Our target is an EthD domain-containing protein from Actinomycetes. The site we are looking at is a largely helical surface, where charged side chains surround a more nonpolar patch.

Here is the target sequence: MIKYIALYKRPADAEDFDEKYFGSHLPLIDRTPGLLRQEVAHVTRTYVPGFLGDAEPYLIAELYFESEAAMKAAFKSPEWQAGGANLTEIGGMDLVAMFAAEIKEEL

And here is the nanobody we start from: QLQLVESGGGLVQAGGSLRLSCTASGSSDYMGWFRQGPGKEREFVAVINRKSGRPYYVDSVKGRFTISRDNAKNTLYLQMNSLKSEDTAVYYCAARVLIRRKVYVYWGKGTRVTVSS

Predicted starting complex, target first:
């Protein structure tokens, strides 16, 4: 199982960003073929300040796919591309770092 | 499961107005309108937060469209004024519901809006 992770820096207007993210972005991303689930959380505390340089982490989105092949196919989908266009429109692309990680085993 | 039923679509001349309605079978924390034009992908139009009542619009509809919500009737509205041919699309109602800390997004079947020039 593959996890796609989007880590957002604190936006200038956090309330405005939240309304746009949860109201417009999340519904479009939810249409992505092969997406098993998504989890979105606000960061409540940074325990090791400075590890990410000057960045203040704010919001974490975790998107789950069955495999790397499923995730790569999803990235080519028009639904994913519409979500990406929306993310740019709401200013999210200026705030985000993205990662893919393989889930090895669960304890 | 939340059910969403749109109505109010139709044929209208450019410069005209239409009002769309979406009735939900239950409450939600966000409701919004999305649209899909011919040969295009589904795009965001407008959303309203149930608690704050604060609307958010895509730039292309600001000043022409007004989103509103009647929480007592679980009904979402979109007043569309000064319609343009590029507003031609199937309009979809969407609602976000939080259950046991899990987010669910529900979609209506859509209502067609055709703007003739």
């Amino acid at each position: 199982m593959i996890k796609y992770i989007a880590l957002y820096k604190r936006p200038a207007d956090a309330e405005d960003f939240d309304e746009k993210y949860f109201g417009s972005h999340l519904p479009l991303i939810d249409r992505t073929p092969g997406l098993l689930r998504q989890e979105v959380a606000h960061v409540t505390r940074t325990y090791v300040p400075g590890f990410l340089g000057d960045a203040e982490p704010y919001l974490i989105a975790e998107l789950y796919f069955e495999s790397e092949a499923a995730m790569k196919a999803a990235f080519k989908s028009p639904e994913w591309q519409a979500g990406g266009a929306n993310l740019t429109e709401i200013g999210g692309m200026d705030l985000v770092a993205m990662f893919a990680a393989e889930i090895k085993e669960e304890l | 499961q939340l059910q969403l039923v749109e109505s109010g679509g139709g044929l209208v001349q450019a410069g005209g107005s239409l009002r769309l309605s979406c009735t939900a079978s239950g409450s939600s924390d966000y409701m919004g309108w999305f649209r899909q034009g011919p040969g295009k992908e589904r795009e965001f139009v407008a959303v309203i937060n149930r608690k704050s009542g604060r609307p958010y619009y895509v730039d292309s509809v600001k000043g022409r469209f007004t989103i509103s919500r009647d929480n007592a009737k679980n009904t979402l509205y979109l007043q569309m004024n000064s319609l343009k041919s590029e507003d031609t699309a199937v309009y979809y109602c969407a609602a976000r519901v939080l259950i046991r800390r899990k987010v669910y997004v529900y979609w209506g079947k859509g209502t067609r809006v055709t703007v003739s020039s």

All the structures and outcomes we discuss are computed, not measured. Residues are numbered sequentially along each chain, without an antibody scheme.

At the start, binder Y30 and N49 hydrogen-bond to target E19, while binder F34, F44, V47, V105 and W107 cover the target stretch from G23 to R31. Every mutation is in the binder, and we compare each design with the best so far, which we call the working design.

## Position 101

We begin with R to G at position 101, where the arginine has no lasting contact with the target. The predicted gain is large, and this becomes the working design.

G101 forms a backbone-to-backbone hydrogen bond with target V40, on a strand. Binder L98 also settles against V40, and binder R96 reaches target L26 and hydrogen-bonds to the backbone of target F22. Glycine's flexibility probably lets the loop lie along the strand.

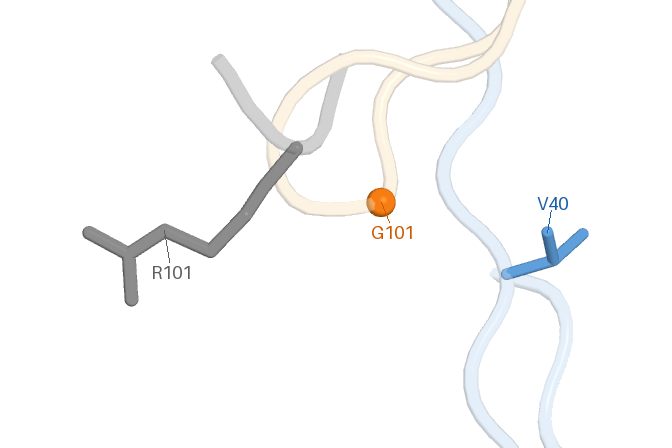
R to G at position 101 beside target V40, with the old binder laid onto the new pose; close-ups show old side chains in gray, new ones in orange and target residues in blue. In every panel, a dashed line is a polar contact in that particular model; the discussion ignores those that don't recur across predictions.

## Position 98

Now take that leucine resting on target V40, and make L to V at position 98. The design ranks lower, so we keep leucine. Valine still touches V40, but binder R96 loses its hydrogen bond to target F22. The shorter, beta-branched side chain may shift the loop.

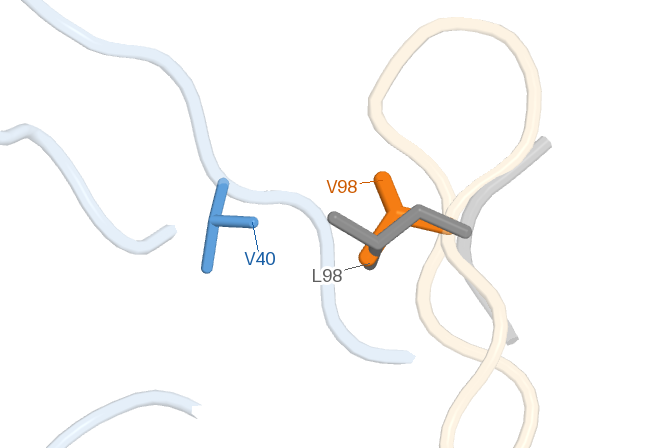
L to V at position 98, beside target V40.

## Position 54

Next comes R to L at position 54, where the arginine now only grazes target E19. This is expected to hurt badly, and arginine stays. The variant has no reliable bound pose. So light a contact hardly explains the loss, though a positive charge may matter near this acidic part of the target.

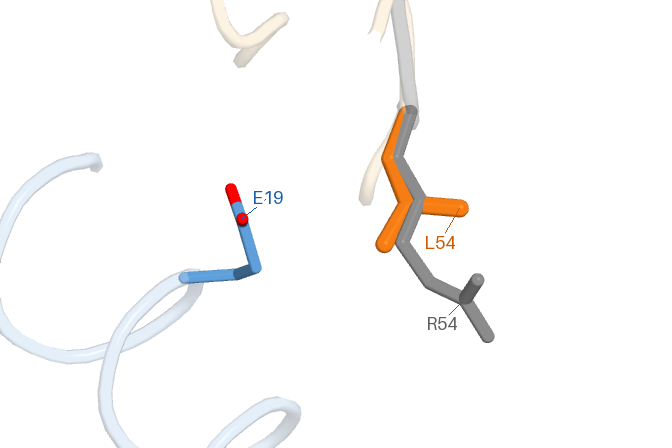
R to L at position 54, laid onto the earlier pose near target E19.

## Position 50

What about R to V at position 50? This arginine has no settled partner on the target. The ranking is essentially unchanged, and we keep R50. Valine finds no partner either, which suggests the position contributes little directly.

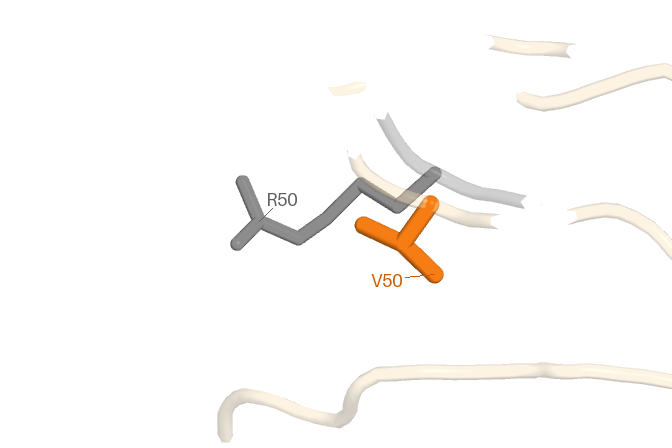
R to V at position 50, with no target residue close enough to draw.

## Position 47

With V to L at position 47, we change a side chain that sits against target G23. The result is a large predicted loss, so valine remains. No dependable pose emerges. Glycine lets a partner come very close to a helix, and the longer leucine probably does not fit the gap.

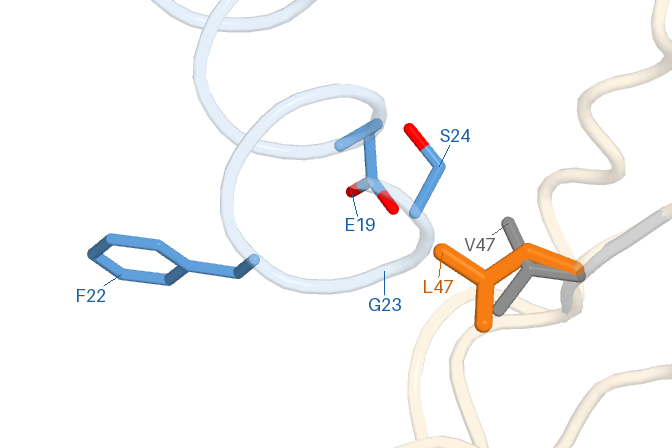
V to L at position 47, laid onto the earlier pose by target E19, F22, G23 and S24.

## Position 30

Consider Y to R at position 30. The tyrosine hydrogen-bonds to target E19 and lies against E19, F22 and G23. This design ranks far lower and is set aside. It cannot be placed on the target with confidence. Arginine might seem a natural partner for glutamate, but its charge may be poorly tolerated over target F22 and G23.

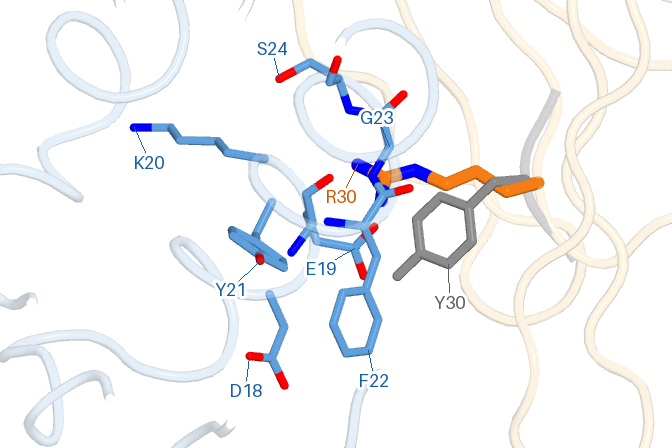
Y to R at position 30, laid onto the earlier pose along target D18 to S24.

## Positions 55 and 102

Here two mutations arrive together: P to T at position 55 and K to R at position 102. The proline has no consistent target contact, and the lysine touches target E39. The pair is expected to help, and both enter the working design.

T55 stays out of contact, while R102 lies against target E39 and R37, despite sharing the latter's charge. Binder R54 also meets target E19, and binder Y56 reaches target I90. Broader packing may explain the gain, but we cannot credit either mutation alone.

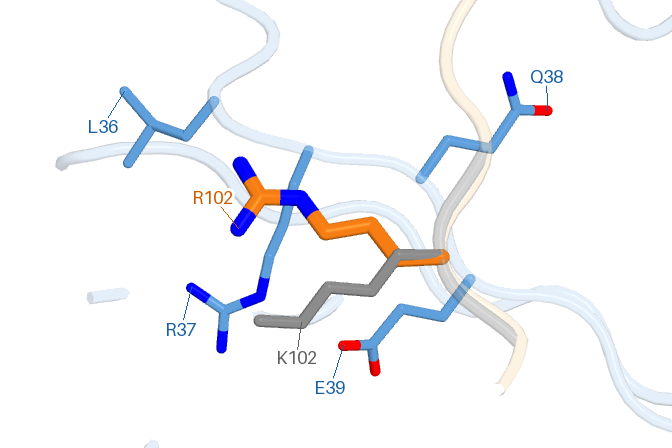
K to R at position 102, beside target L36, R37, Q38 and E39.

## Position 54 again

We return to the arginine against target E19, with R to K at position 54. The prediction is about level, so R54 stays. Lysine keeps that contact and forms a salt bridge with target E15. Set beside the leucine result, this suggests that positive charge matters more than which residue supplies it.

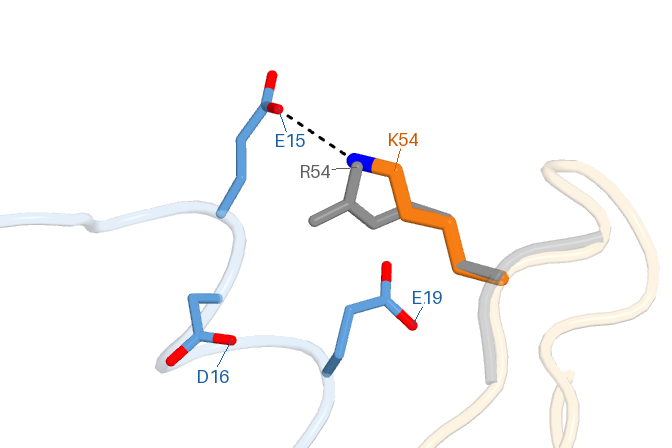
R to K at position 54, near target E15, D16 and E19.

## Position 102

Now we try R to P at position 102, replacing the arginine that lies on target R37 and E39. The predicted loss is large, and we keep arginine.

Proline only brushes target Q38 and E39. Target V40 loses both its hydrogen bond with binder G101 and its contact with binder L98, and a salt bridge from binder E41 to target R31 also goes. Proline's constrained backbone probably pulls the loop out of line with the strand.

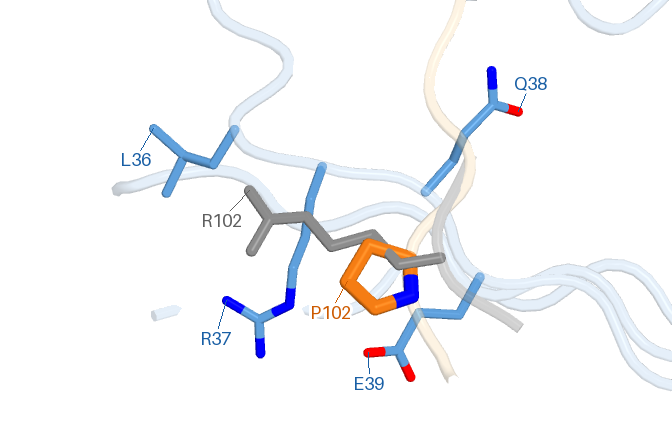
R to P at position 102, alongside target L36 to E39.

## Positions 30 and 96

This design combines Y to V at position 30 with R to A at position 96. The tyrosine contacts target E19, F22 and G23, and the arginine touches target L26. It ranks about the same, and neither mutation is carried forward.

Both smaller residues merely skim the target near F22, and the tyrosine's hydrogen bond is gone. So tyrosine seems replaceable in this setting, although one mutation could be offsetting the other.

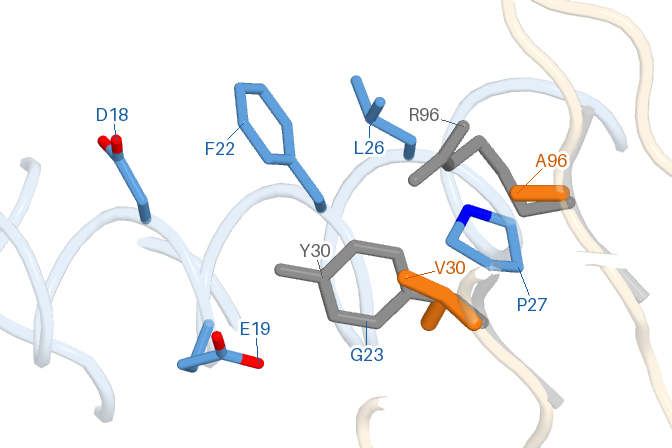
Y to V at position 30 and R to A at position 96, near target E19, F22, G23 and L26.

## Position 96

Let us change that arginine alone, with R to K at position 96, where it rests on target L26. We see no real predicted change, and the working design stands. Lysine touches target F22 as well as L26. One long, positive side chain apparently serves much like the other.

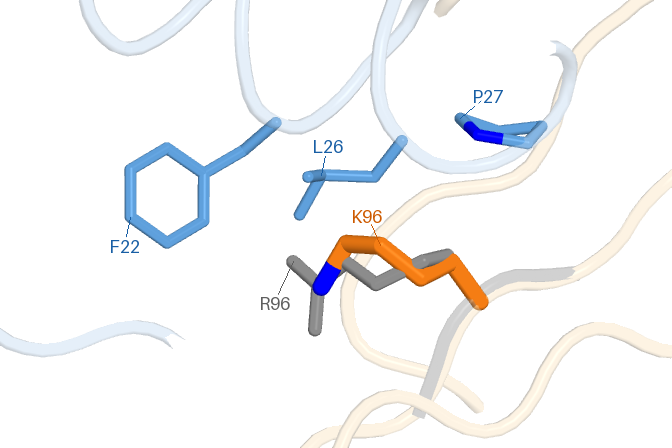
R to K at position 96, beside target F22, L26 and P27.

## Positions 96 and 105

Next we pair R to W at position 96 with V to R at position 105. The old arginine meets target L26, and the valine meets target P27 and D30. Together they are expected to hurt greatly, so we take neither.

There is no trustworthy pose to inspect. Two bulky replacements may crowd the helix around target P27, but we cannot tell whether one or both are responsible.

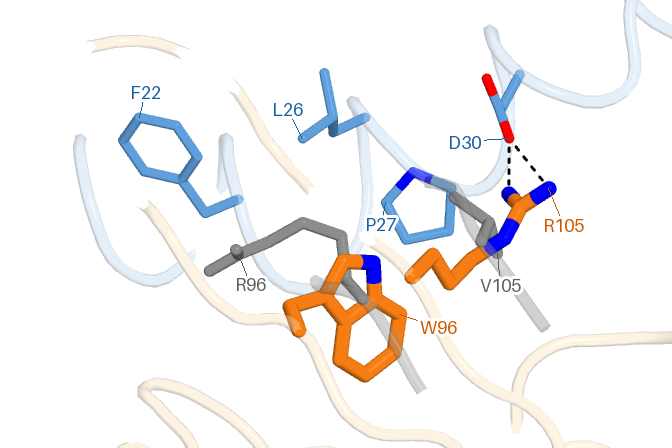
R to W at position 96 and V to R at position 105, with target F22, L26, P27 and D30.

## Position 103

V to T at position 103 swaps a methyl group for a hydroxyl. The valine nestles among target L26, Q38 and V40, and its backbone hydrogen-bonds to that of Q38. Threonine ranks lower, and valine stays.

The backbone bond and the L26 contact survive, but packing against Q38 and V40 is lost, and binder L98 also leaves V40. A polar group probably suits this greasy patch less well.

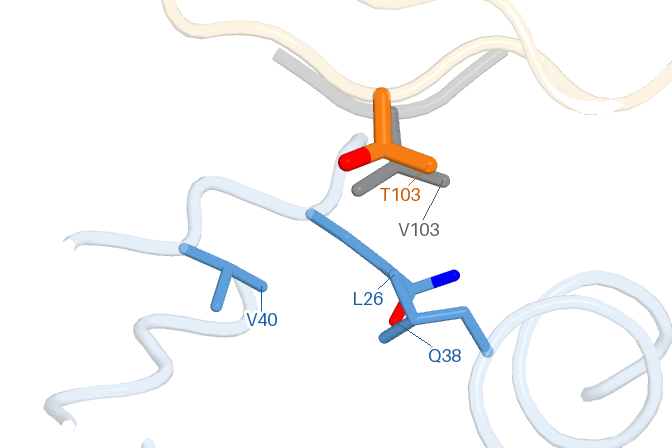
V to T at position 103, among target L26, Q38 and V40.

## Position 96 again

Now comes R to I at position 96, again replacing the arginine on target L26. This brings a predicted gain, and isoleucine joins the working design.

I96 sits against target P27. Elsewhere, binder R54 gains a salt bridge with target E19, while binder R102 loses contact with target E39. A medium-sized nonpolar side chain plausibly matches the proline ring better than a long charged one, and offers more surface than alanine.

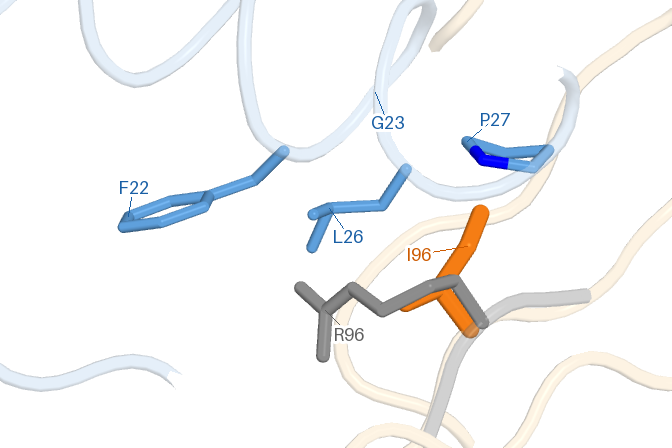
R to I at position 96, near target F22, G23, L26 and P27.

## Position 56

With Y to R at position 56, we replace a ring that touches target K20, S24 and I90. The ranking hardly moves, so we retain tyrosine.

Arginine lies along target D16, E19 and K20 and forms a salt bridge with D16, but binder R54 loses its bridge to E19. The new interactions seem roughly to balance those given up.

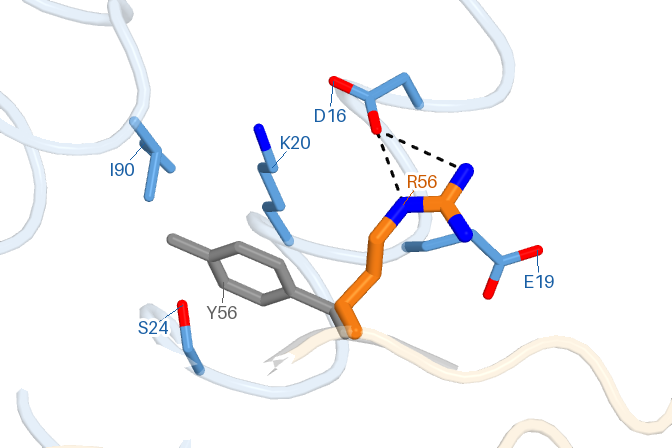
Y to R at position 56, with target D16, E19, K20, S24 and I90.

## Position 103 again

What happens with V to L at position 103, where valine contacts target L26, Q38 and V40? The two designs rank about equally, and valine remains. Leucine keeps L26, Q38 and the backbone hydrogen bond, though not V40. Since threonine also loses V40 and fares worse, nonpolar character may count for more than that particular contact.

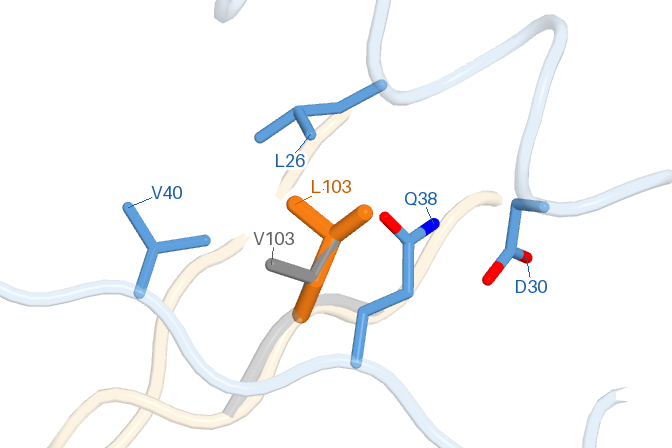
V to L at position 103, near target L26, D30, Q38 and V40.

## Positions 97 and 100

Here we make V to R at position 97 and R to G at position 100. Neither original residue holds a stable contact with the target. The pair is predicted to be about neutral, and we leave it behind. The replacements make no lasting contact either, which probably explains why so little changes.

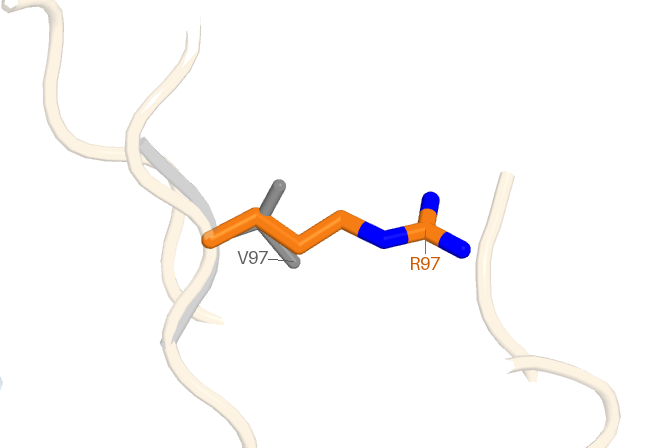
V to R at position 97, with no target residue near enough to show.

## What the target wants

Our best design carries R to G at position 101, P to T at position 55, K to R at position 102 and R to I at position 96. It ranks far higher than the start, and its interface is predicted with confidence.

Here is its sequence: QLQLVESGGGLVQAGGSLRLSCTASGSSDYMGWFRQGPGKEREFVAVINRKSGRTYYVDSVKGRFTISRDNAKNTLYLQMNSLKSEDTAVYYCAAIVLIRGRVYVYWGKGTRVTVSS

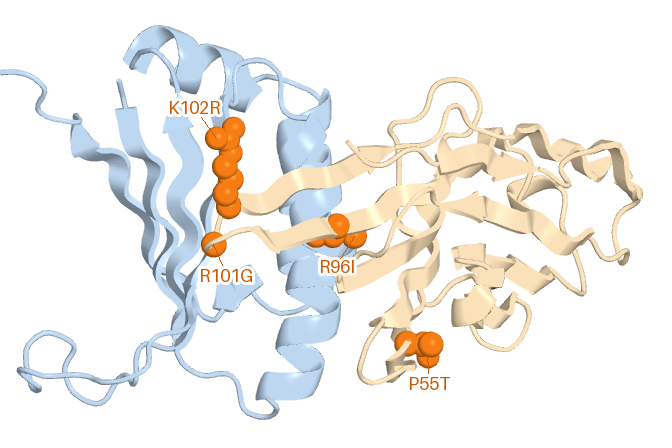
The whole final complex, with the target in pale blue, the binder in pale orange and side chains that differ from the start as orange spheres.

The predictions favor a close, nonpolar fit over the target's helical patch. Binder F34, I96, V105 and W107 gather around target P27, binder F44 covers target S24, and a compact V47 in the binder faces target G23. At the acidic end, they favor arginine or lysine at binder position 54. Binder Y30 and N49 hydrogen-bond to target E19 there, though the tyrosine may not be essential.

Along the target's strand, they favor a loop that pairs backbone to backbone, joining binder G101 to target V40 and binder V103 to target Q38. That loop does best with leucine at 98, glycine at 101 and valine or leucine at 103, with arginine at 102 supported as part of a pair.

They argue against leucine at binder position 47 or 54, arginine at 30, valine at 98, proline at 102, threonine at 103, and bulky replacements at 96 and 105 together. In short, the predicted recipe is snug packing on the helix, positive charge beside the acidic residues, and a loop free to follow the strand.